Tuning a nanobody against a (2Fe-2S)-binding protein

The starting design is a 114-residue nanobody (VHH) with no well-defined position on its target, a (2Fe-2S)-binding protein from Sphingomonadaceae. Every structure and every shift in binding here comes from computation, not experiment.

Target: MGSADHIAEGQASVHAVGGWQVLLTRHEDAIVAVNDRCTHAAARLSTGRIRRGALMCPLHGARFDLADGHCIGGAYPALRRFPVRESDGVVEVAVPATPPGMDEMPVDH

Starting nanobody: QVQLVETGGGLVQPGGSLRLSCTASGFSISSNSMTWYRQAPGKQRELVAVIASPGIIINYTDSVRGRFTISRDNTKNMVYLQMNSLKPEDTAVYYCNVNGDKSWGQGTQVTVSS

The predicted pose of the binder on its target:
Amino acid sequence: MGSADHIAEGQASVHAVGGWQVLLTRHEDAIVAVNDRCTHAAARLSTGRIRRGALMCPLHGARFDLADGHCIGGAYPALRRFPVRESDGVVEVAVPATPPGMDEMPVDH
Amino acid sequence: QVQLVETGGGLVQPGGSLRLSCTASGFSISSNSMTWYRQAPGKQRELVAVIASPGIIINYTDSVRGRFTISRDNTKNMVYLQMNSLKPEDTAVYYCNVNGDKSWGQGTQVTVSS
């Protein structure tokens, strides 16, 4: 198992960087990086489930398509996505240099 | 006692390269996120790059992505920042940090000037 292989389909990992909570997962062999914050009630998406290419919020069940982050059904805004590249077993993610505001941070429920 | 010492800065022409080193003592870097920050005169300190775990690098701006590479050597307890294709706007004091600790070292000056 190579260094990036620990990022697998159906599994999410979270990396705290500069106040950002970056959720990483793999979808259709590509790395996906999103803000670990549901756009409905700011729940931590990393505590939810990934099923059939959708990230499912644990609080109210909102579903977000991992391909582009949009809310399936359209009820809530799309997830904030971070640019990501994978090369030679290394994953690079770009996050803002400015710390997140309260509206970009998850909350505990 | 925890210490981080930055070295490798200097004066370089635009397009040049530098490799910064950060030597850690008093703790093991292997279980920590390690970060490079920079601060230009009159500007706020900004995050440049984070190495969060083996194989995962988090870069903070597109302006450094593809030009700067953070790496670590856990056996030497060191963190590196390889800086290629340097530009005048990269001129700053560069600091190494662990997990966003509020204590800062002296840093290392990088000056890019023609």

Numbering runs sequentially along each chain rather than following an antibody scheme. All substitutions are in the nanobody's CDR2. Each round is built on and compared with the working design, meaning the best one so far.

Round 1. With S53->E, G55->F and N59->D, the design ranks worse. Neither it nor the start settles convincingly on the target, so no contacts explain what the two acids and the aromatic ring do. The starting sequence stays.

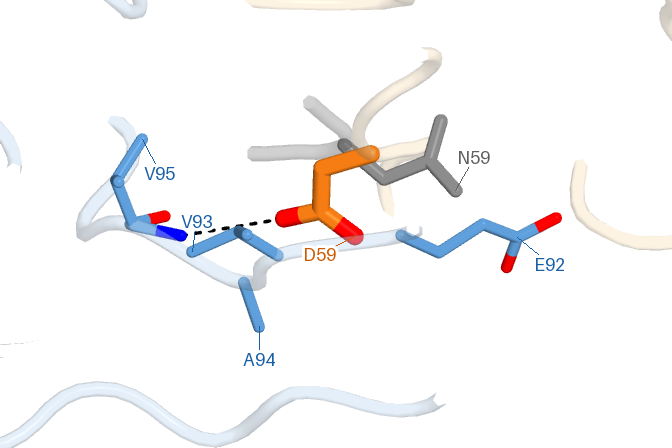
Nanobody N59->D near target E92, V93, A94 and V95, with the old side chain gray, the new one orange and target residues blue. Only one of the repeated predictions is pictured each time, with dashes for its possible hydrogen bonds; only those that persist from model to model count as bonds in the text.

Round 2. I56->Y, I57->Y and I58->V together give a predicted loss. The placement is still uncertain, so the loss cannot be traced to either new ring or to the shorter side chain at 58. All three are dropped.

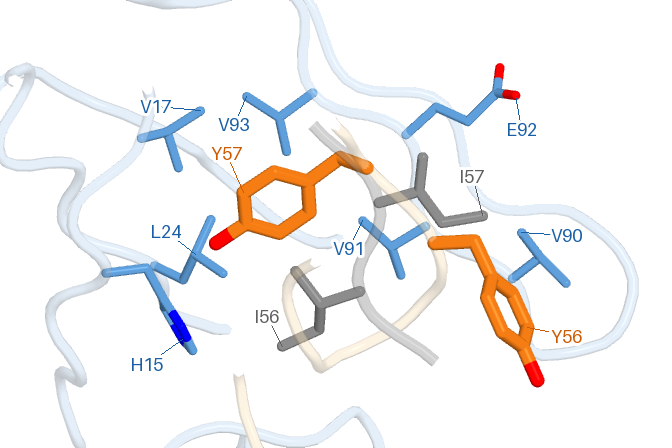
I57->Y and I56->Y, shown with target H15, V17, L24 and V90 through V93.

Round 3. With I56->Y and N59->I, predicted affinity rises sharply, and a defined binding mode appears. Y56 lies against G2, S3, A4 and I7 at the target's N-terminus, and its backbone hydrogen-bonds to that of target V91. I59 nestles among target V17, V93 and V95, a nonpolar patch that plausibly suits it better than an amide. Y56 was also part of round 2, so it does not guarantee a gain, but neither substitution is tested alone here. The pair becomes the working design.

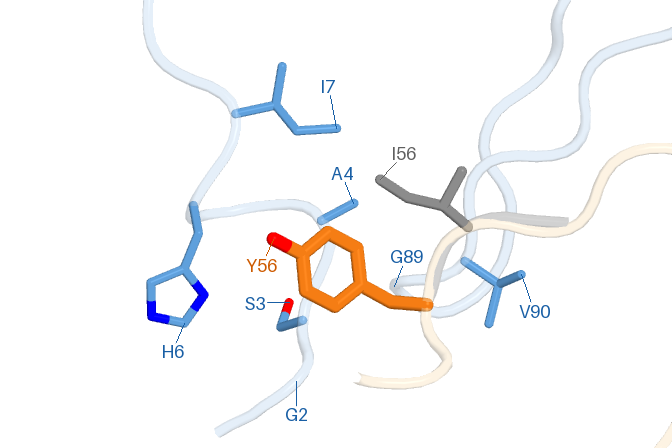
I56->Y beside target G2, S3, A4, H6 and I7.

Round 4. Y56->H ranks far worse. Histidine keeps the backbone bond to target V91 and forms new hydrogen bonds with S3, but gives up G2, A4 and I7. The nanobody's I57 also loses target L24. The likely lesson is that polar bonds, which must compete with water, do not repay the loss of a larger ring's packing. Y56 stays.

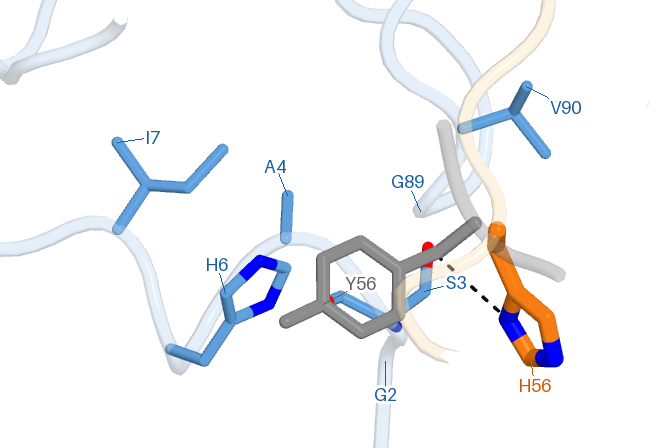
Y56->H beside target G2, S3, A4, H6 and I7.

Round 5. Y56->F, I57->P and I59->L are expected to reduce affinity greatly. The model can no longer place the nanobody reliably, leaving no counterpart to I57's contacts with target H15 and L24. Proline is a reasonable suspect because it restricts the backbone beside residues that hydrogen-bond to a target strand, but this trio does not isolate it. The working design is unchanged.

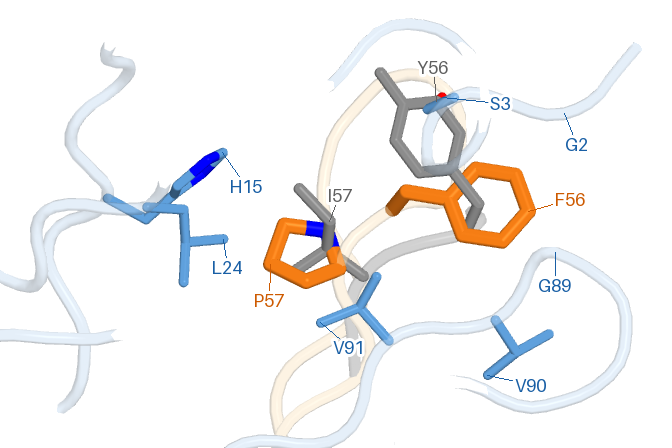
Y56->F and I57->P with target G2, S3, H15, L24 and V91.

Round 6. For I57->R and I59->L, the result is a large predicted loss. The binding mode again becomes uncertain. A long, charged arginine is probably a poor fit where I57 meets target H15 and L24, though leucine may also fit the valines around position 59 less well. Both are discarded.

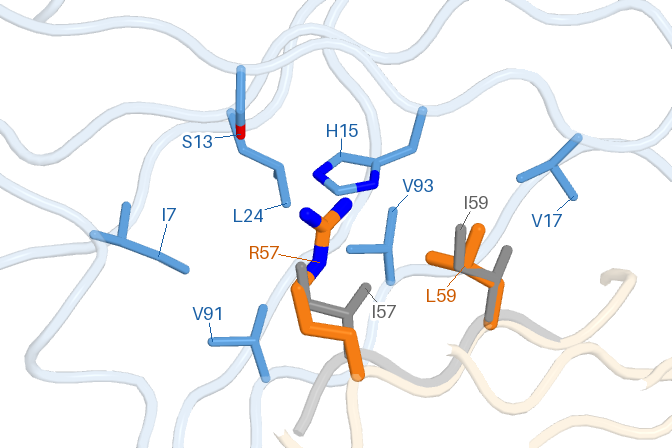
I57->R and I59->L laid onto the earlier pose, near target H15, V17, L24 and V93.

Round 7. Under I57->V and I59->T, predicted affinity falls. V57 still reaches target H15 but not L24, and T59 keeps target V17 and V95 but not V93. Both side chains are smaller, so less complete filling of the nonpolar surface is a likely cause. A new contact between nanobody R65 and target P83 does not compensate, and the isoleucines stay.

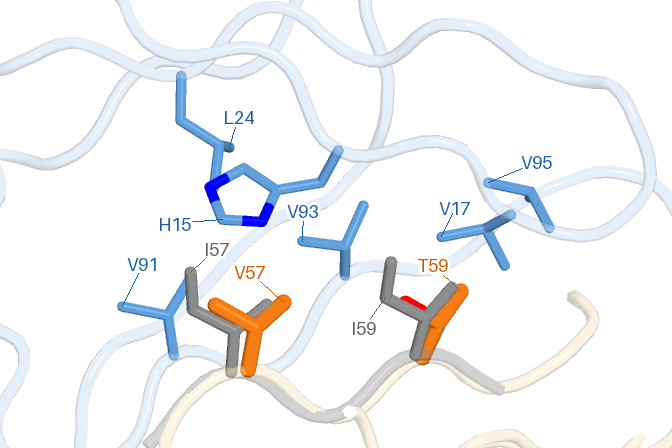
I59->T and I57->V with target H15, V17, L24, V93 and V95.

Round 8. I58->L gives a predicted gain. Like isoleucine, leucine touches target V90 and makes backbone hydrogen bonds with V91 and V93, the pattern of one strand pairing with another. It also reaches target E92. The two side chains are isomers, so shape is the probable explanation: branching farther from the backbone may let leucine cover the nonpolar stem of the glutamate. L58 joins the working design.

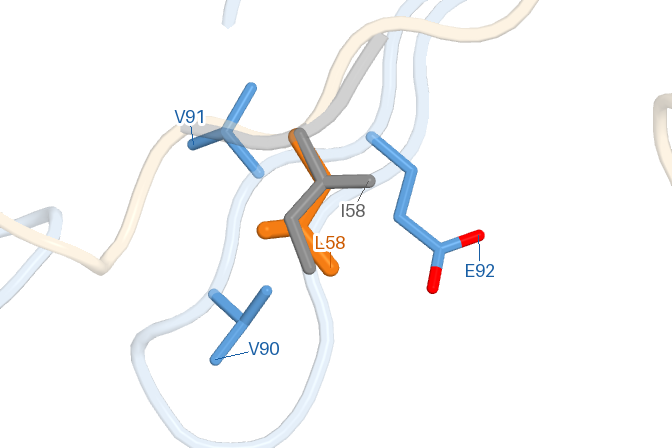
I58->L next to target V90, V91 and E92.

Round 9. The combination S53->T, G55->H and I59->F ranks better. F59 retains target V17 and V93, lets go of V95 and adds H15 and V22, suggesting that a ring spreads well across this sheet. T53 only grazes target H15, where serine had no lasting contact, and H55 has none, like the glycine before it. Nanobody Y56 also gains a hydrogen bond to the backbone of target S3. The credit cannot be divided, and all three are carried forward.

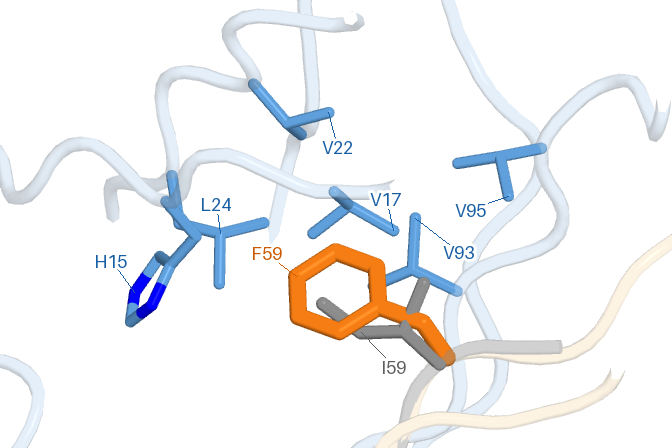
I59->F among target H15, V17, V22, L24, V93 and V95.

Round 10. With F59->L, the design ranks worse. Leucine holds on to target V17, V22 and V93 but falls short of H15. It is still hydrophobic, so the cost probably lies in size and shape. F59 is retained.

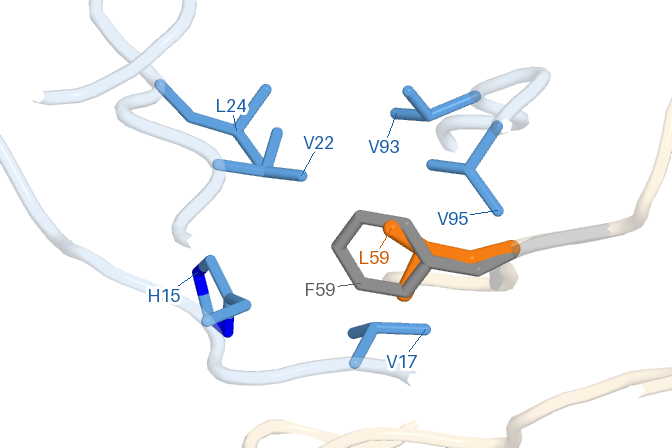
F59->L among target H15, V17, V22 and V93.

Round 11. F59->N brings a steep fall in predicted affinity. Restoring the starting residue here is enough to leave the nanobody without a reliable position. An amide among the target's valines would shed water with few replacement partners, which likely makes it much costlier than leucine. This also suggests that removing N59 mattered in round 3. Phenylalanine stays.

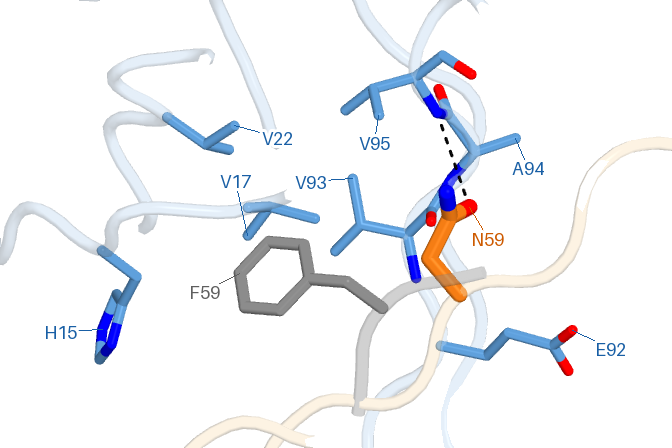
F59->N with target H15, V17, V22, V93 and V95.

Round 12. Y56->N and L58->V are expected to reduce affinity. N56 trades the ring's contacts with the target's N-terminus for a hydrogen bond to the backbone of G89. V58 keeps target E92 but loses V90, and nanobody I57 slips off target H15. The backbone bonds to V91 and V93 survive, which points to lost side-chain packing as the cause. Neither substitution is kept.

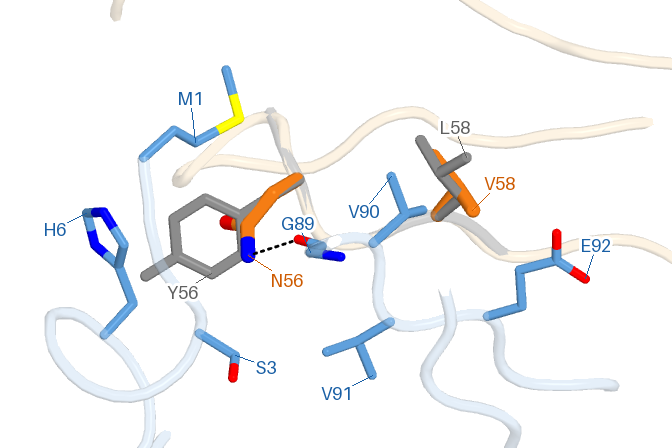
Y56->N and L58->V near target S3, G89, V90, V91 and E92.

Round 13. With Y56->R, I57->L and F59->G, the design ranks far worse. R56 leaves the target's N-terminus for V90, while L57 keeps target H15 and L24 and exchanges I7 for V91. G59, having no side chain, merely brushes target V17 and V93. Emptying that site is probably expensive, though the other changes may contribute. The working design stands.

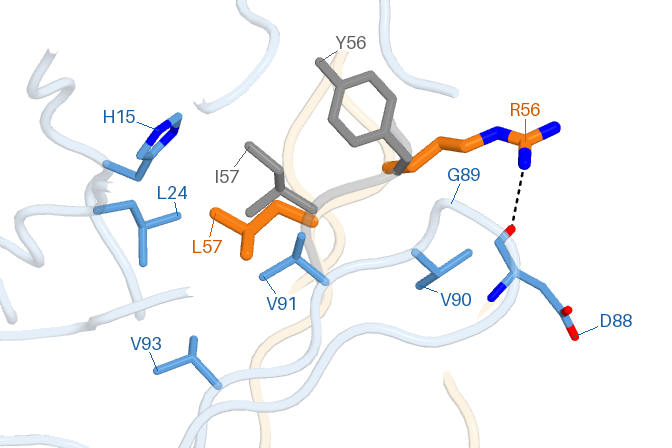
Y56->R and I57->L near target H15, L24, V90 and V91.

Round 14. L58->E and F59->Y produce a large predicted loss. No dependable binding mode remains, so any explanation rests on the earlier structure. Glutamate would put a negative charge beside target E92, and tyrosine would bring a hydroxyl into the mostly nonpolar site around F59. Either could be responsible, and both are dropped.

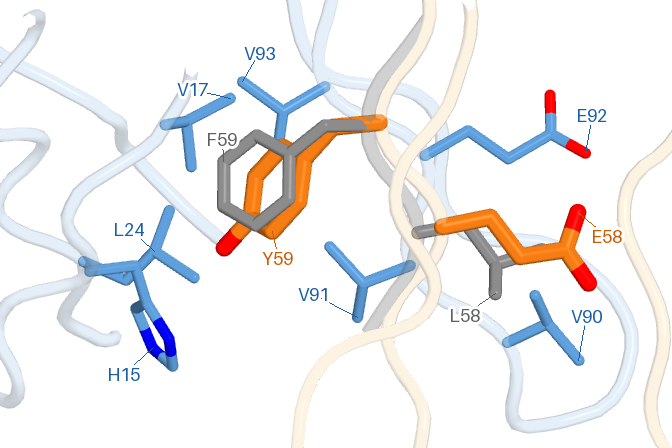
F59->Y and L58->E laid onto the earlier pose, near target H15, V17, E92 and V93.

Round 15. After Y56->M and L58->I, predicted affinity falls. Methionine rests against target V90 instead of the N-terminal residues, hinting that a flexible hydrophobic chain cannot stand in for the ring. I58 gives up target E92, undoing the contact gained in round 8, and nanobody I57 loses target H15. Y56 and L58 remain.

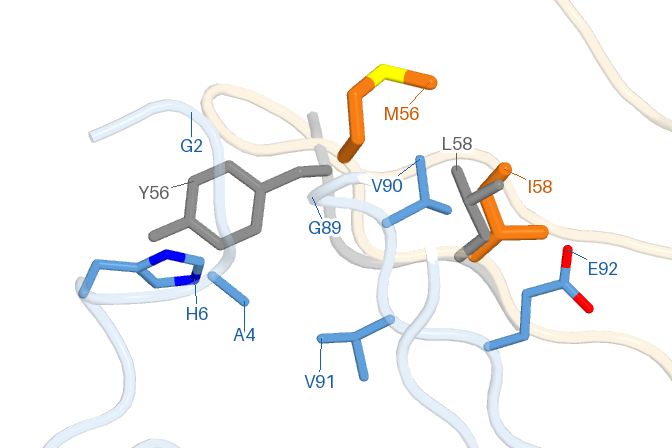
Y56->M and L58->I with target G2, A4, V90, V91 and E92.

Round 16. V50->M, T53->Q and F59->I leave predicted affinity about the same. M50 touches target V17 as valine did, and Q53 skims H15 as threonine did. I59 keeps target V17 and picks up V95 but loses H15, V22 and V93. Elsewhere, nanobody T61 meets target P96, and nanobody N99 hydrogen-bonds to the backbone of target A16. These additions may offset the ring's loss, or isoleucine may simply serve well here. With no clear gain, the working design is kept.

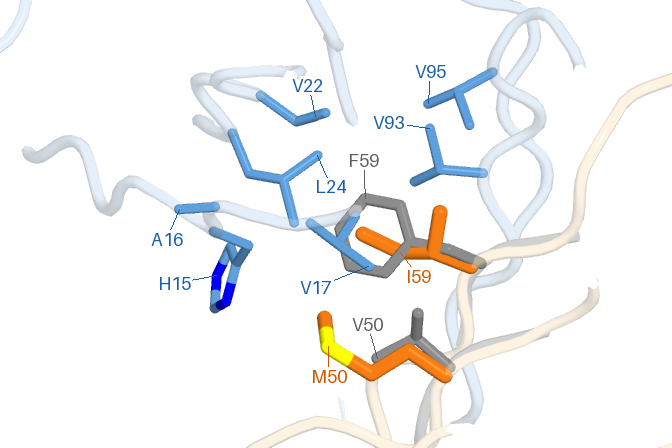
F59->I and V50->M near target H15, A16, V17, V22, V93 and V95.

Round 17. Y56->F ranks about level with the working design. Phenylalanine covers the same target residues, G2, S3, A4 and I7, and keeps the backbone bond to V91. Only the hydrogen bond to the backbone of S3 disappears, so the ring seems to matter more than its hydroxyl. That also makes F56 an unlikely culprit in round 5. Y56 stays in place.

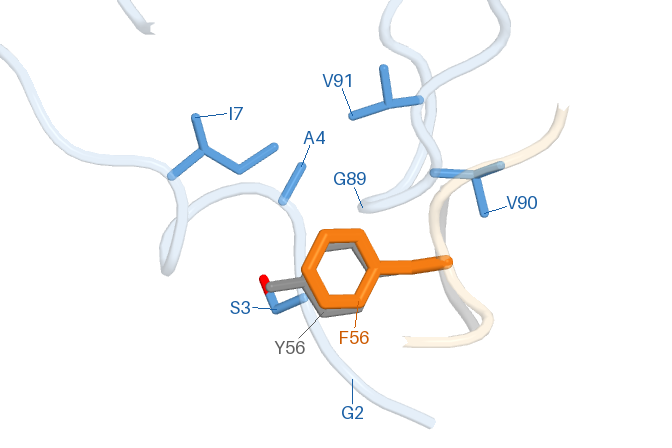
Y56->F beside target G2, S3, A4, I7 and V91.

Round 18. T53->S and F59->Q are expected to reduce affinity sharply. The nanobody's placement becomes uncertain. T53 had only a marginal contact with target H15, whereas glutamine puts an amide where asparagine already proved costly in round 11. Position 59 is therefore the likelier cause, and neither change is adopted.

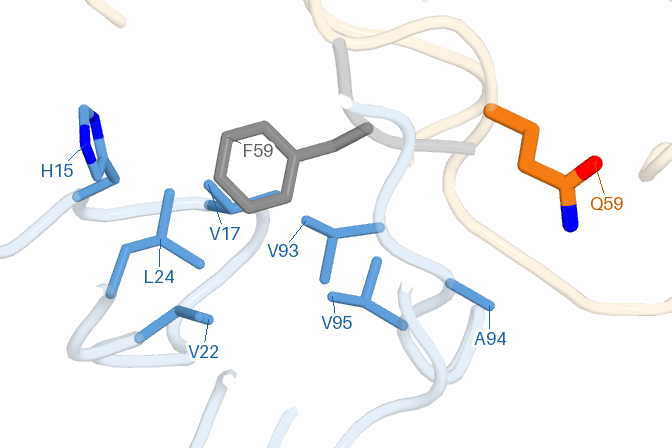
F59->Q laid onto the earlier pose, among target H15, V17, V22 and V93.

Round 19. With I57->Q, predicted affinity falls a long way. Isoleucine sits against target I7, H15 and L24, and replacing it alone leaves no well-defined complex. This largely nonpolar site apparently tolerates an amide poorly, in line with the suspicion about arginine in round 6. I57 is kept.

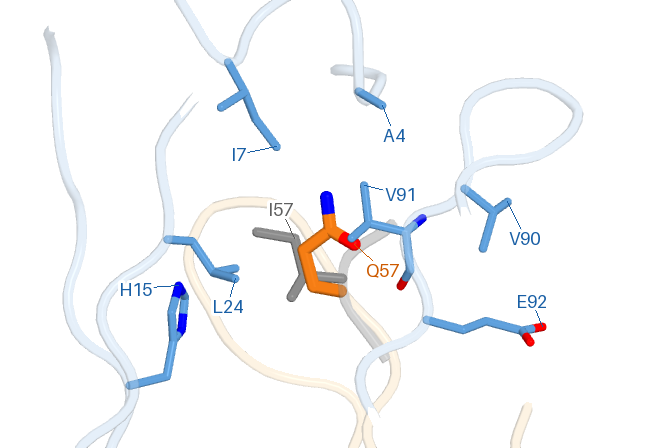
I57->Q near target A4, I7, H15, L24 and V91.

The best design overall is the one from round 9. It differs from the start by S53->T, G55->H, I56->Y, I58->L and N59->F, ranks far better, and has a confidently modelled interface.

Final nanobody: QVQLVETGGGLVQPGGSLRLSCTASGFSISSNSMTWYRQAPGKQRELVAVIATPHYILFYTDSVRGRFTISRDNTKNMVYLQMNSLKPEDTAVYYCNVNGDKSWGQGTQVTVSS

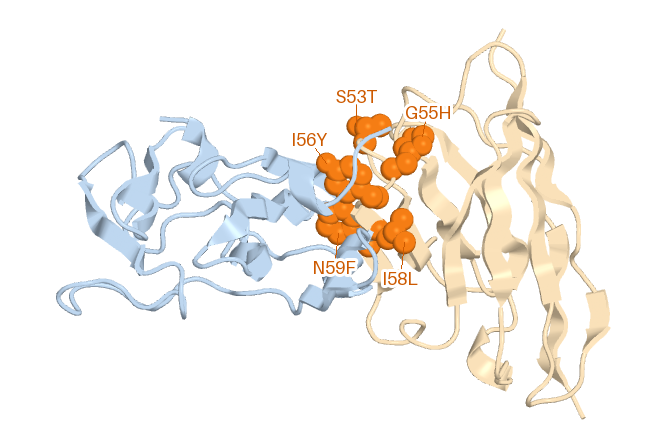
The whole final complex, with the target pale blue, the nanobody pale orange and side chains that differ from the start as orange spheres.

What the predictions favor for this target is a strand that pairs with the target's own and carries well-fitted hydrophobic side chains. The backbones of nanobody Y56, L58 and Y60 hydrogen-bond to target V91, V93 and V95. Around that core, nanobody L47 and V50 cover target V17, while Y60, T61 and R65 touch target E92, A97 and A94 respectively. The framework positions are never varied, so their preferences are unknown.

Nanobody positions 56 to 59 carry the clearest preferences. Position 56 wants a tyrosine or phenylalanine ring against the target's N-terminus. Position 57 does best with isoleucine against target I7, H15 and L24, and position 58 with leucine across target V90 and E92. Position 59 wants a substantial hydrophobe on the target's valine-rich sheet: phenylalanine beats leucine, and isoleucine is competitive in combination with other changes. Positions 53 and 55 make little or no direct contact.

The predictions argue against amides at 57 or 59, and against histidine at 56 despite its extra hydrogen bonds. Charged residues, proline, glycine and smaller side chains in this stretch also accompany predicted losses, though they appear only in combinations, so their individual costs are less certain.